# Editing a minibinder against a Fluviispira Hpt domain-containing protein

The target was an Hpt domain-containing protein from Fluviispira, represented by this sequence: MGKKNSLVLDKDFEEIIPEFLIKRKSDIAMIRKALEEQNFSLIESLGHKLKGTCGSYGFKELSVLGKKIEDAAKIKKEPNILKSIEKIENYIANVDIKFE

The starting design was a minibinder of 79 residues: MEELEKEIERKADKIIKNDKDKDSPVDEPIKSSIKSLKEWLIDWKQKDPESKEIFLKIFRESMEEQFRFFEKIVEKKKQ

This is the structural model for those sequences.
């Protein structure tokens, strides 16, 4: 099974998707910095932001990963946060988005 | 918290009012965003006071970002 992440989105969203993904990368960078500082409250809020924003725009896999970061932050499980961060980074790097 | 809920409704209403297409591609995403943001406010009531400033900052940034993207989509559709 390949690692291809194919996603079909409404073509009316095409113009904003590059900026949307850039902002999600920025959120991940903030989460990594917060983890270095052990600021789990910030990680929890950023995880929730990822869950909600990604879900609203049809990025269901990213939404699930945002929830995993949020839940892991509530119980301060750093390895689980890191694992989800890496999965998000890989997803964004490999997603193939088609606009219908 | 009621002020934030009212702000969510006003931002959504502004976008819907500017988009006359009843089957607009943003209708379902806007409803999803309203639901998600309101659920987040409910979750926050169970948080400790130290998280309040962090929550409000991230919440407001997320709300403003989501509605700004919806505005862009609606404006492009008009052009």

The site lay across the target's helices. At one end, target F13, I16, F20 and Y57 formed a hydrophobic patch, bordered by the charges of E19, K23 and R24. The surface continued over target G52, T53 and S56 to S41, L42, E44, S45, H48 and K49. The binder covered it with its second and third helices.

All structures and binding outcomes described here came from a model, and none was measured. Each round edited the working design, meaning the best design up to that point. Residues below belong to the binder unless identified as the target's.

1. The first round combined W40G, I58M, S62F and F69Y. W40 had rested against target S45, H48 and K49, I58 and S62 had also met target K49, and F69 had covered the hydrophobic patch. Predicted binding was weaker. G40 made only a backbone hydrogen bond to target H48, and M58 touched only target L46, while F62 added target T53 and Y69 stayed on the patch. Losing the broad tryptophan ring was a plausible cost, though it was not tested separately.

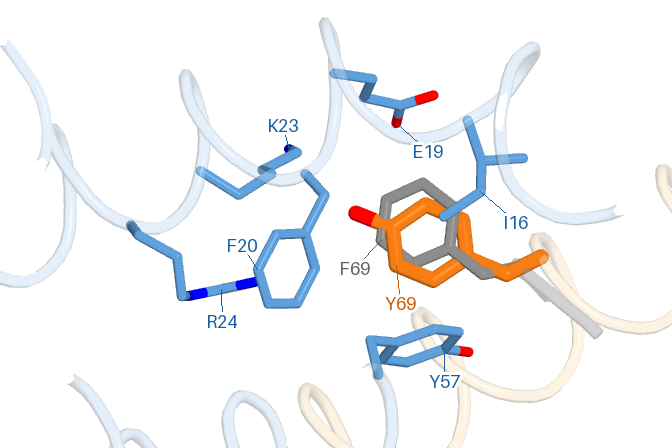
F69Y among target I16, E19, F20, K23 and Y57, with the old side chain in gray, the new one in orange and target residues in blue. Dashes in these pictures mark polar contacts in a single prediction; only those that persist from model to model count as bonds in the text.

2. S36T and E65R were made together. S36 had only grazed target H48 and G52, whereas E65 had formed salt bridges with target R24 and K49. The variant was far less likely to bind, by the model, and could not be placed reliably on the target. Arginine probably replaced attraction with repulsion in this basic region.

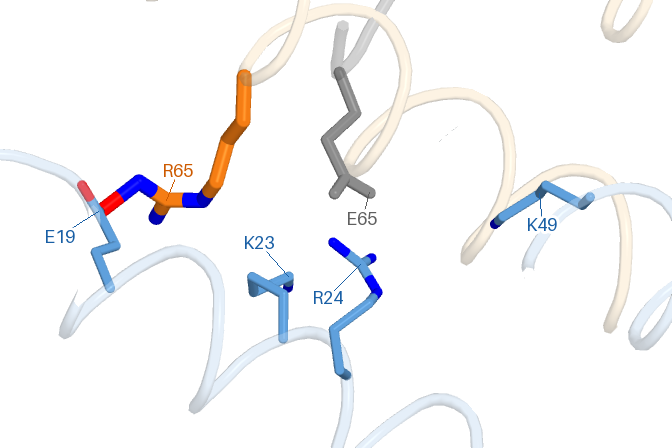
E65R with target E19, K23, R24 and K49.

3. P29Y and F69Q altered a proline lying against target F13 and the ring spanning target I16, E19, F20, K23 and Y57. The design ranked lower. Y29 added target S56 and a hydrogen bond to target Y57, but Q69 retained only target I16 and Y57. A polar amide seemed a poor substitute for an aromatic ring on this patch, although either edit could have contributed.

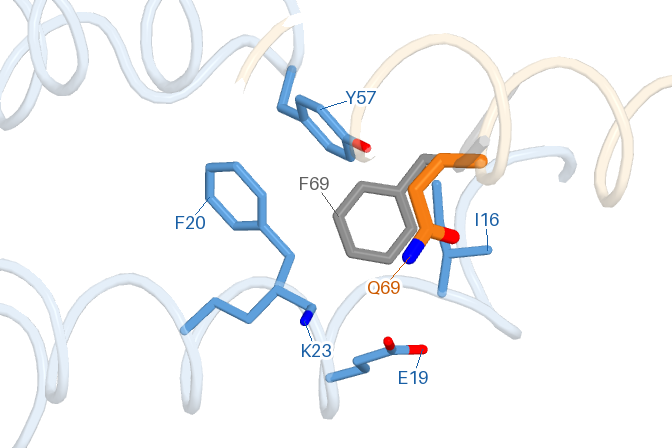
F69Q with target I16, E19, F20, K23 and Y57.

4. E71Q neutralized a residue of the third helix that had no persistent contact with the target. Predicted binding was essentially unchanged. Q71 also stayed clear of the target, which probably explained why its charge mattered little.

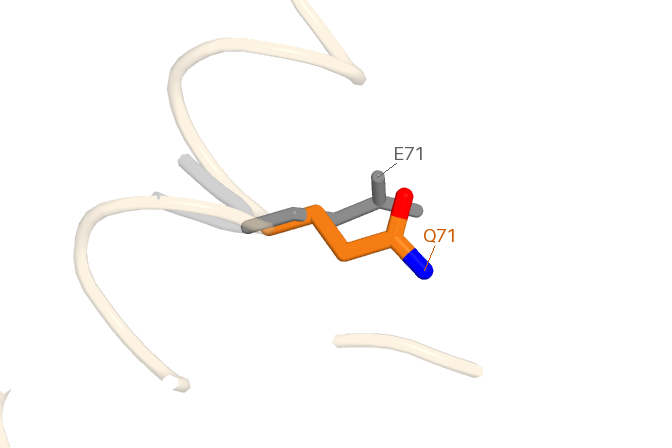
E71Q, with no target residue near enough to be drawn.

5. This round brought together K47R, I54L, F69Y and K77R. K47 had paired with target E44, I54 had touched target S41 and L42, F69 had occupied the patch, and K77 had brushed target D12. The variant ranked about level with the working design. R47 kept the salt bridge, R77 formed one with target D12, and L54 and Y69 preserved part of the earlier packing. These conservative edits apparently left the chemistry of the interface much as it was.

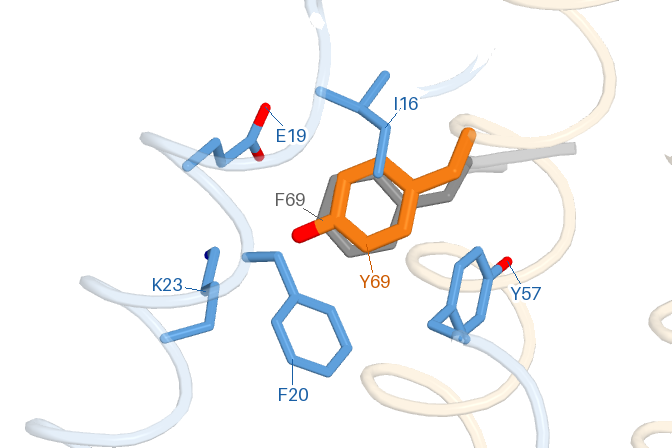
F69Y beside target I16, E19, F20, K23 and Y57.

6. S33A removed the hydroxyl from a serine of the second helix that had hydrogen-bonded to target S56. There was no appreciable change in predicted binding. A33 made only glancing contact with that residue, suggesting that the bond was dispensable, as can happen when water is an equally good partner.

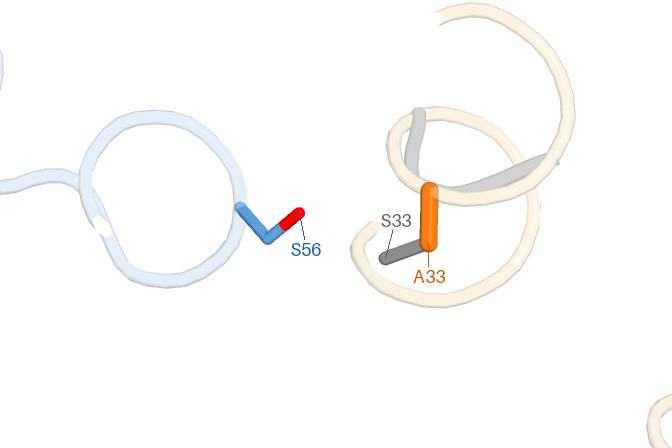
S33A next to target S56.

7. I58L, S62W, F69Y and I73V all lay in the third helix. I58 had touched target L42, S45, L46 and K49, S62 had met target K49, and F69 and I73 had shared the patch. Together the edits were predicted to weaken binding. L58 and V73 covered less of the target, Y69 stayed on the patch, and W62 spread over target K49, G52 and T53. Both W40 and E65 lost their hold on target K49, so the bulky ring may have crowded its neighbors.

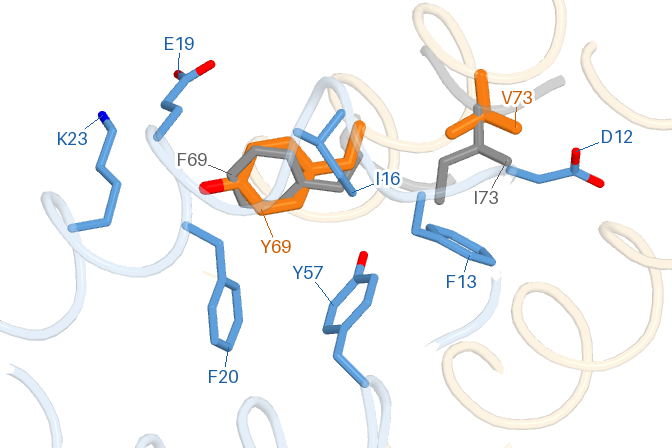
F69Y and I73V with target D12, F13, I16, F20 and Y57.

8. S51P replaced a loop serine that had hydrogen-bonded to target S41. Predicted binding was probably weaker. P51 found no lasting partner, and I54 also came away from target S41. Proline has neither a hydroxyl nor a backbone NH and restricts the chain, which may have loosened this edge of the interface.

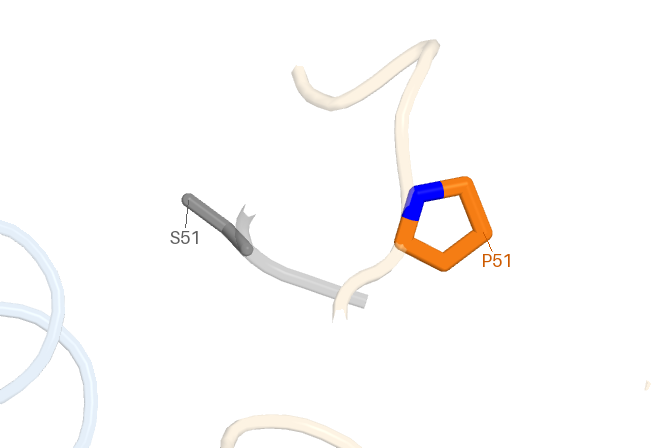
S51P, with the old binder laid onto the new pose and no target residue near enough to be drawn.

9. E65L was tested alone, exchanging the partner of target R24 and K49 for a hydrophobic residue of similar size. The design ranked far lower, and the model settled on no dependable arrangement of the complex. Since leucine is neutral, the result suggested that losing the carboxylate was damaging even without the repulsion proposed in round 2.

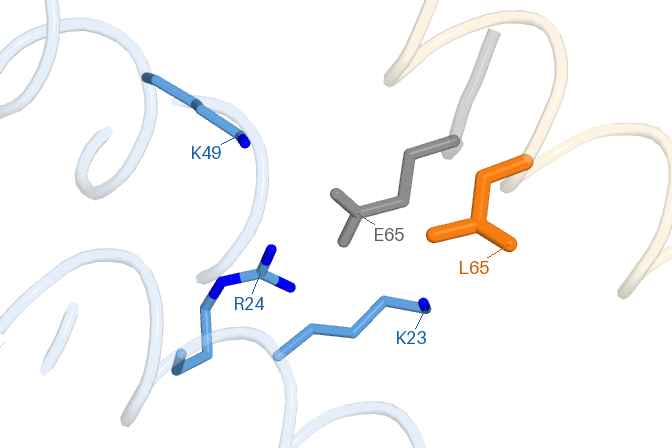
E65L with target K23, R24 and K49.

10. I54E put a charge where isoleucine had lain against target S41 and L42. The variant was predicted to bind more tightly and became the working design. E54 still touched target L42, but the binder shifted. E61 gained a salt bridge to target K49 and Q66 reached target G52, while P25, P29 and S51 lost contacts. The benefit may have come from this repositioning, since the contacts of E54 itself did not explain it.

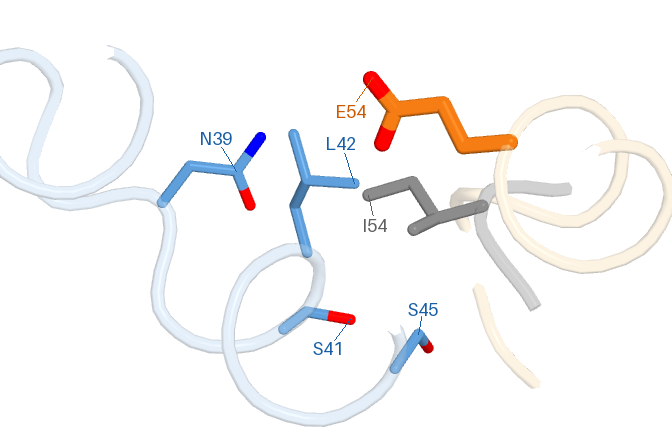
I54E with target N39, S41, L42 and S45.

11. W44R, K47R, S62W and F69I followed. W44 had lacked a regular partner, K47 had paired with target E44, S62 had met target K49, and F69 now lay on target F13, S56 and Y57. Predicted binding was much weaker. Both arginines formed salt bridges with target E44, W62 stretched from target H48 to T53, and I69 touched target I16 and Y57. However, the binder moved, and W40, E61 and E65 lost interactions with target K49. As in round 7, bulk at position 62 was a possible cause.

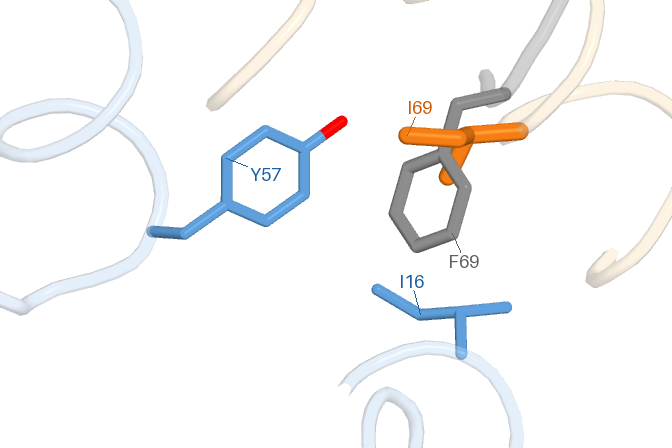
F69I with target I16 and Y57, the old binder laid onto the new pose.

12. D48N changed a loop residue without stable target contacts, and F70E replaced a ring that had rested on target S56. This design ranked higher, and both edits were carried forward alongside I54E. N48 hydrogen-bonded to target S41 and S45, while E70 did not engage the target. The binder shifted again, bringing P29 and I30 onto target F13 and breaking the E61 salt bridge. An amide can both donate and accept hydrogen bonds, which may have suited the serines, but the two edits were not separated.

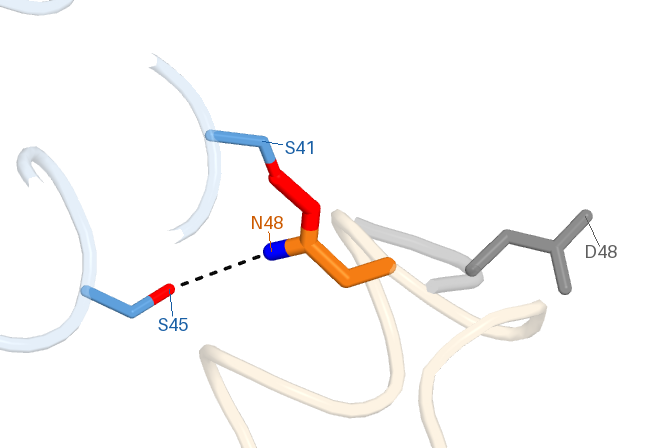
D48N with target S41 and S45, the old binder laid onto the new pose.

13. The next edits were P29H, S36N, K47R and E65D. P29 had touched target F13 and Y57, S36 had met target G52, and K47 and E65 had paired with target E44 and R24, respectively. The variant was predicted to bind far more weakly. H29 and N36 gained hydrogen bonds to the target backbone and R47 kept its partner, but D65 paired with target K23 instead of R24. Aspartate may have been too short despite its charge, although the loss of bonds between S32 and target S56 offered another explanation.

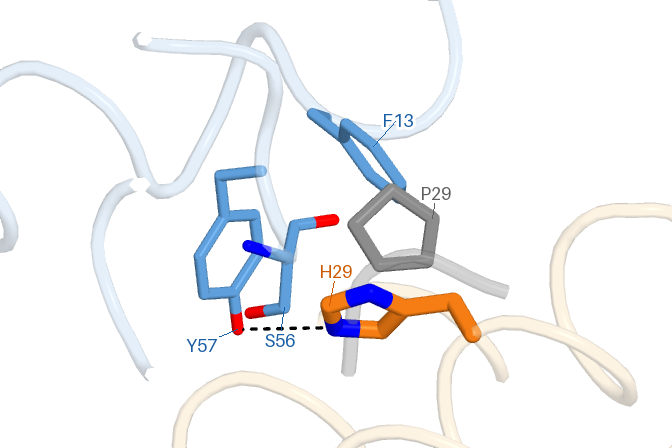
P29H with target F13, S56 and Y57.

14. K47R was combined with Q66V, F69N and K72G. K47 and K72 had formed salt bridges with target E44 and E19, respectively, Q66 had hydrogen-bonded to target Y57, and F69 had covered target I16, E19 and F20. By the model, binding became much less likely. No trustworthy structure emerged, but stripping both the ring and nearby polar contacts from the patch was a reasonable explanation.

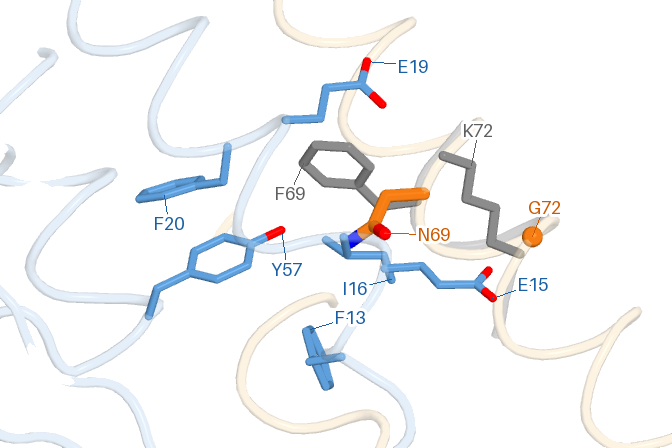
F69N and K72G with target I16, E19, F20 and Y57, the variant laid onto the earlier design's pose.

15. S32Y, W40Y, Q66I and K76A affected both contacting helices. S32 and Q66 had hydrogen-bonded to target S56 and Y57, respectively, and K76 had touched target D12. W40 had lain against target S45, H48 and K49, bonding to the backbone of that serine. The design ranked much lower, and its position on the target was uncertain. Tyrosine may have failed to reproduce the fit of tryptophan, and isoleucine has no side-chain group for hydrogen bonding.

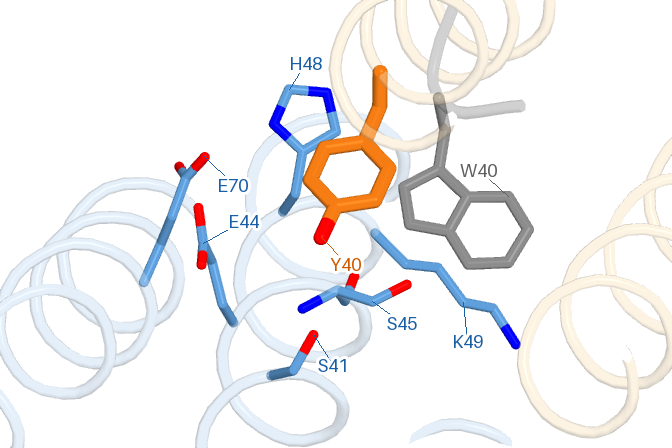
W40Y with target E44, S45, H48 and K49.

16. S32M and S33A replaced neighboring serines that had both hydrogen-bonded to target S56, with S33 also touching target Y57. Predicted binding stayed about the same. The side-chain bond from position 32 disappeared, but the backbone bonds and packing remained. This stretch therefore seemed to need neither hydroxyl.

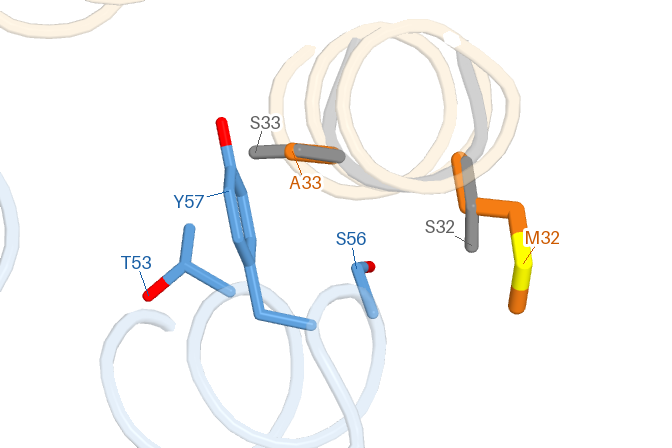
S32M and S33A with target T53, S56 and Y57.

17. P29S, D43A, E65I and R68H were introduced together. P29 had rested on target F13 and Y57, D43 had skimmed target H48, and E65 and R68 had paired with target R24 and E19, respectively. The edits were predicted to weaken binding greatly. In a shifted complex, I65 lay against target F20, T53 and Y57, H68 made only marginal contact, and S29 and A43 were disengaged. The new hydrophobic packing apparently could not replace the salt bridges, in keeping with round 9.

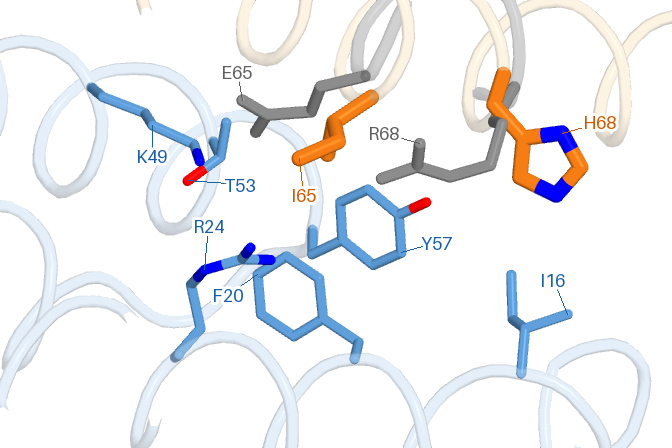
E65I and R68H with target I16, F20, R24, T53 and Y57, the old binder laid onto the new pose.

18. This round combined P29A, S33A, F55A and F69Y. P29 had touched target F13 and Y57, and S33 target S56 and Y57. F55 had lain on target L42 and S45, and F69 on target I16, E19 and F20. Predicted binding was stronger, and all four edits entered the working design. A29 and A33 preserved their contacts, A55 withdrew, and P25 and V26 settled onto target F13. Y69 added target Y57 and a hydrogen bond to the backbone of target F20. That bond, absent from the earlier Y69 variants, may have helped, but no edit could be credited alone.

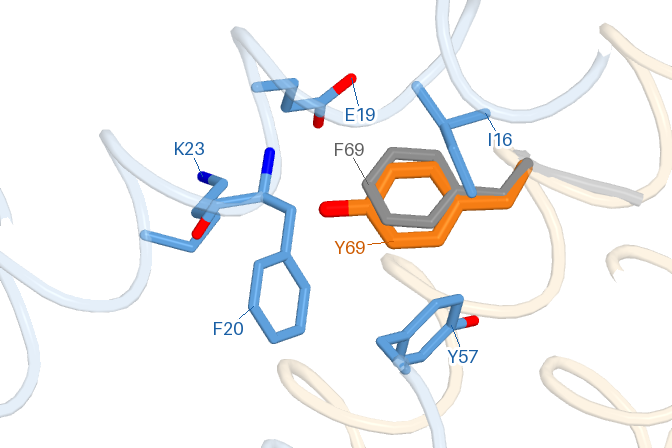
F69Y with target I16, E19, F20, K23 and Y57.

19. S24K, P25I, L37A and R68H were applied together. S24 had lightly contacted target D12, P25 had met target D10 and F13, L37 had lain against target K49 and T53, and R68 had paired with target E19. The variant ranked far lower. K24 and A37 made no sustained contact, I25 kept only target F13, and H68 exchanged the salt bridge for a hydrogen bond. The binder shifted, taking V26 and A29 off target F13, so lost packing along the second helix probably contributed.

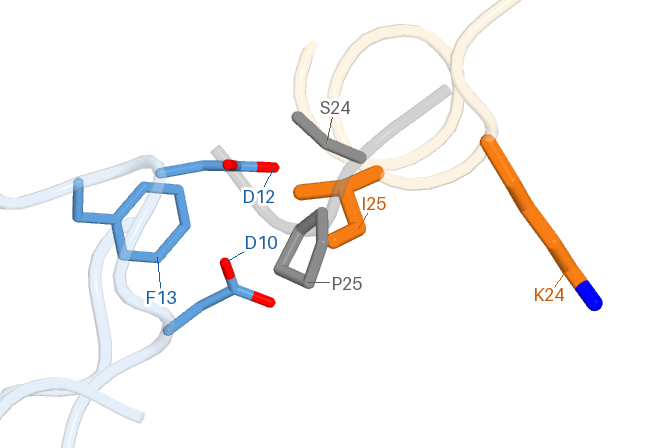
P25I and S24K with target D10, D12 and F13.

The best design overall was that of round 18, which ranked far higher than the start and had a confidently predicted interface. It carried P29A, S33A, D48N, I54E, F55A, F69Y and F70E.

Its sequence was: MEELEKEIERKADKIIKNDKDKDSPVDEAIKSAIKSLKEWLIDWKQKNPESKEEALKIFRESMEEQFRYEEKIVEKKKQ

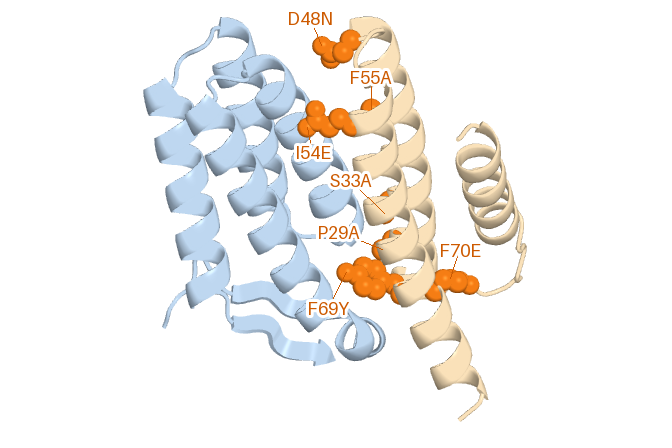
The final complex, with the target in pale blue, the binder in pale orange and side chains that differ from the start as orange spheres.

The predictions most clearly favored glutamate at binder position 65, facing target R24. Every variant that replaced it ranked far lower, including one with no other edit. They also favored an aromatic ring at 69 over target I16, F20 and Y57, and tryptophan at 40 against target S45, H48 and K49, although this evidence came from combined edits. With the same caution, they favored compact nonpolar residues at 25 and 29 near target F13, leucine at 37, and a small residue at 62 beside target K49.

Around this packing, the model preferred polar side chains: asparagine at 48 near target S41, glutamate at 54, glutamine at 66 for target Y57, and basic residues at 68 and 72 for target E19. Positions 32, 33 and 71 tolerated the edits made there when little else changed. The changes to avoid, by these predictions, were removing or shortening the acid at 65, placing a large ring at 62, giving up the tryptophan at 40 or the aromatic ring at 69, and probably introducing proline at 51.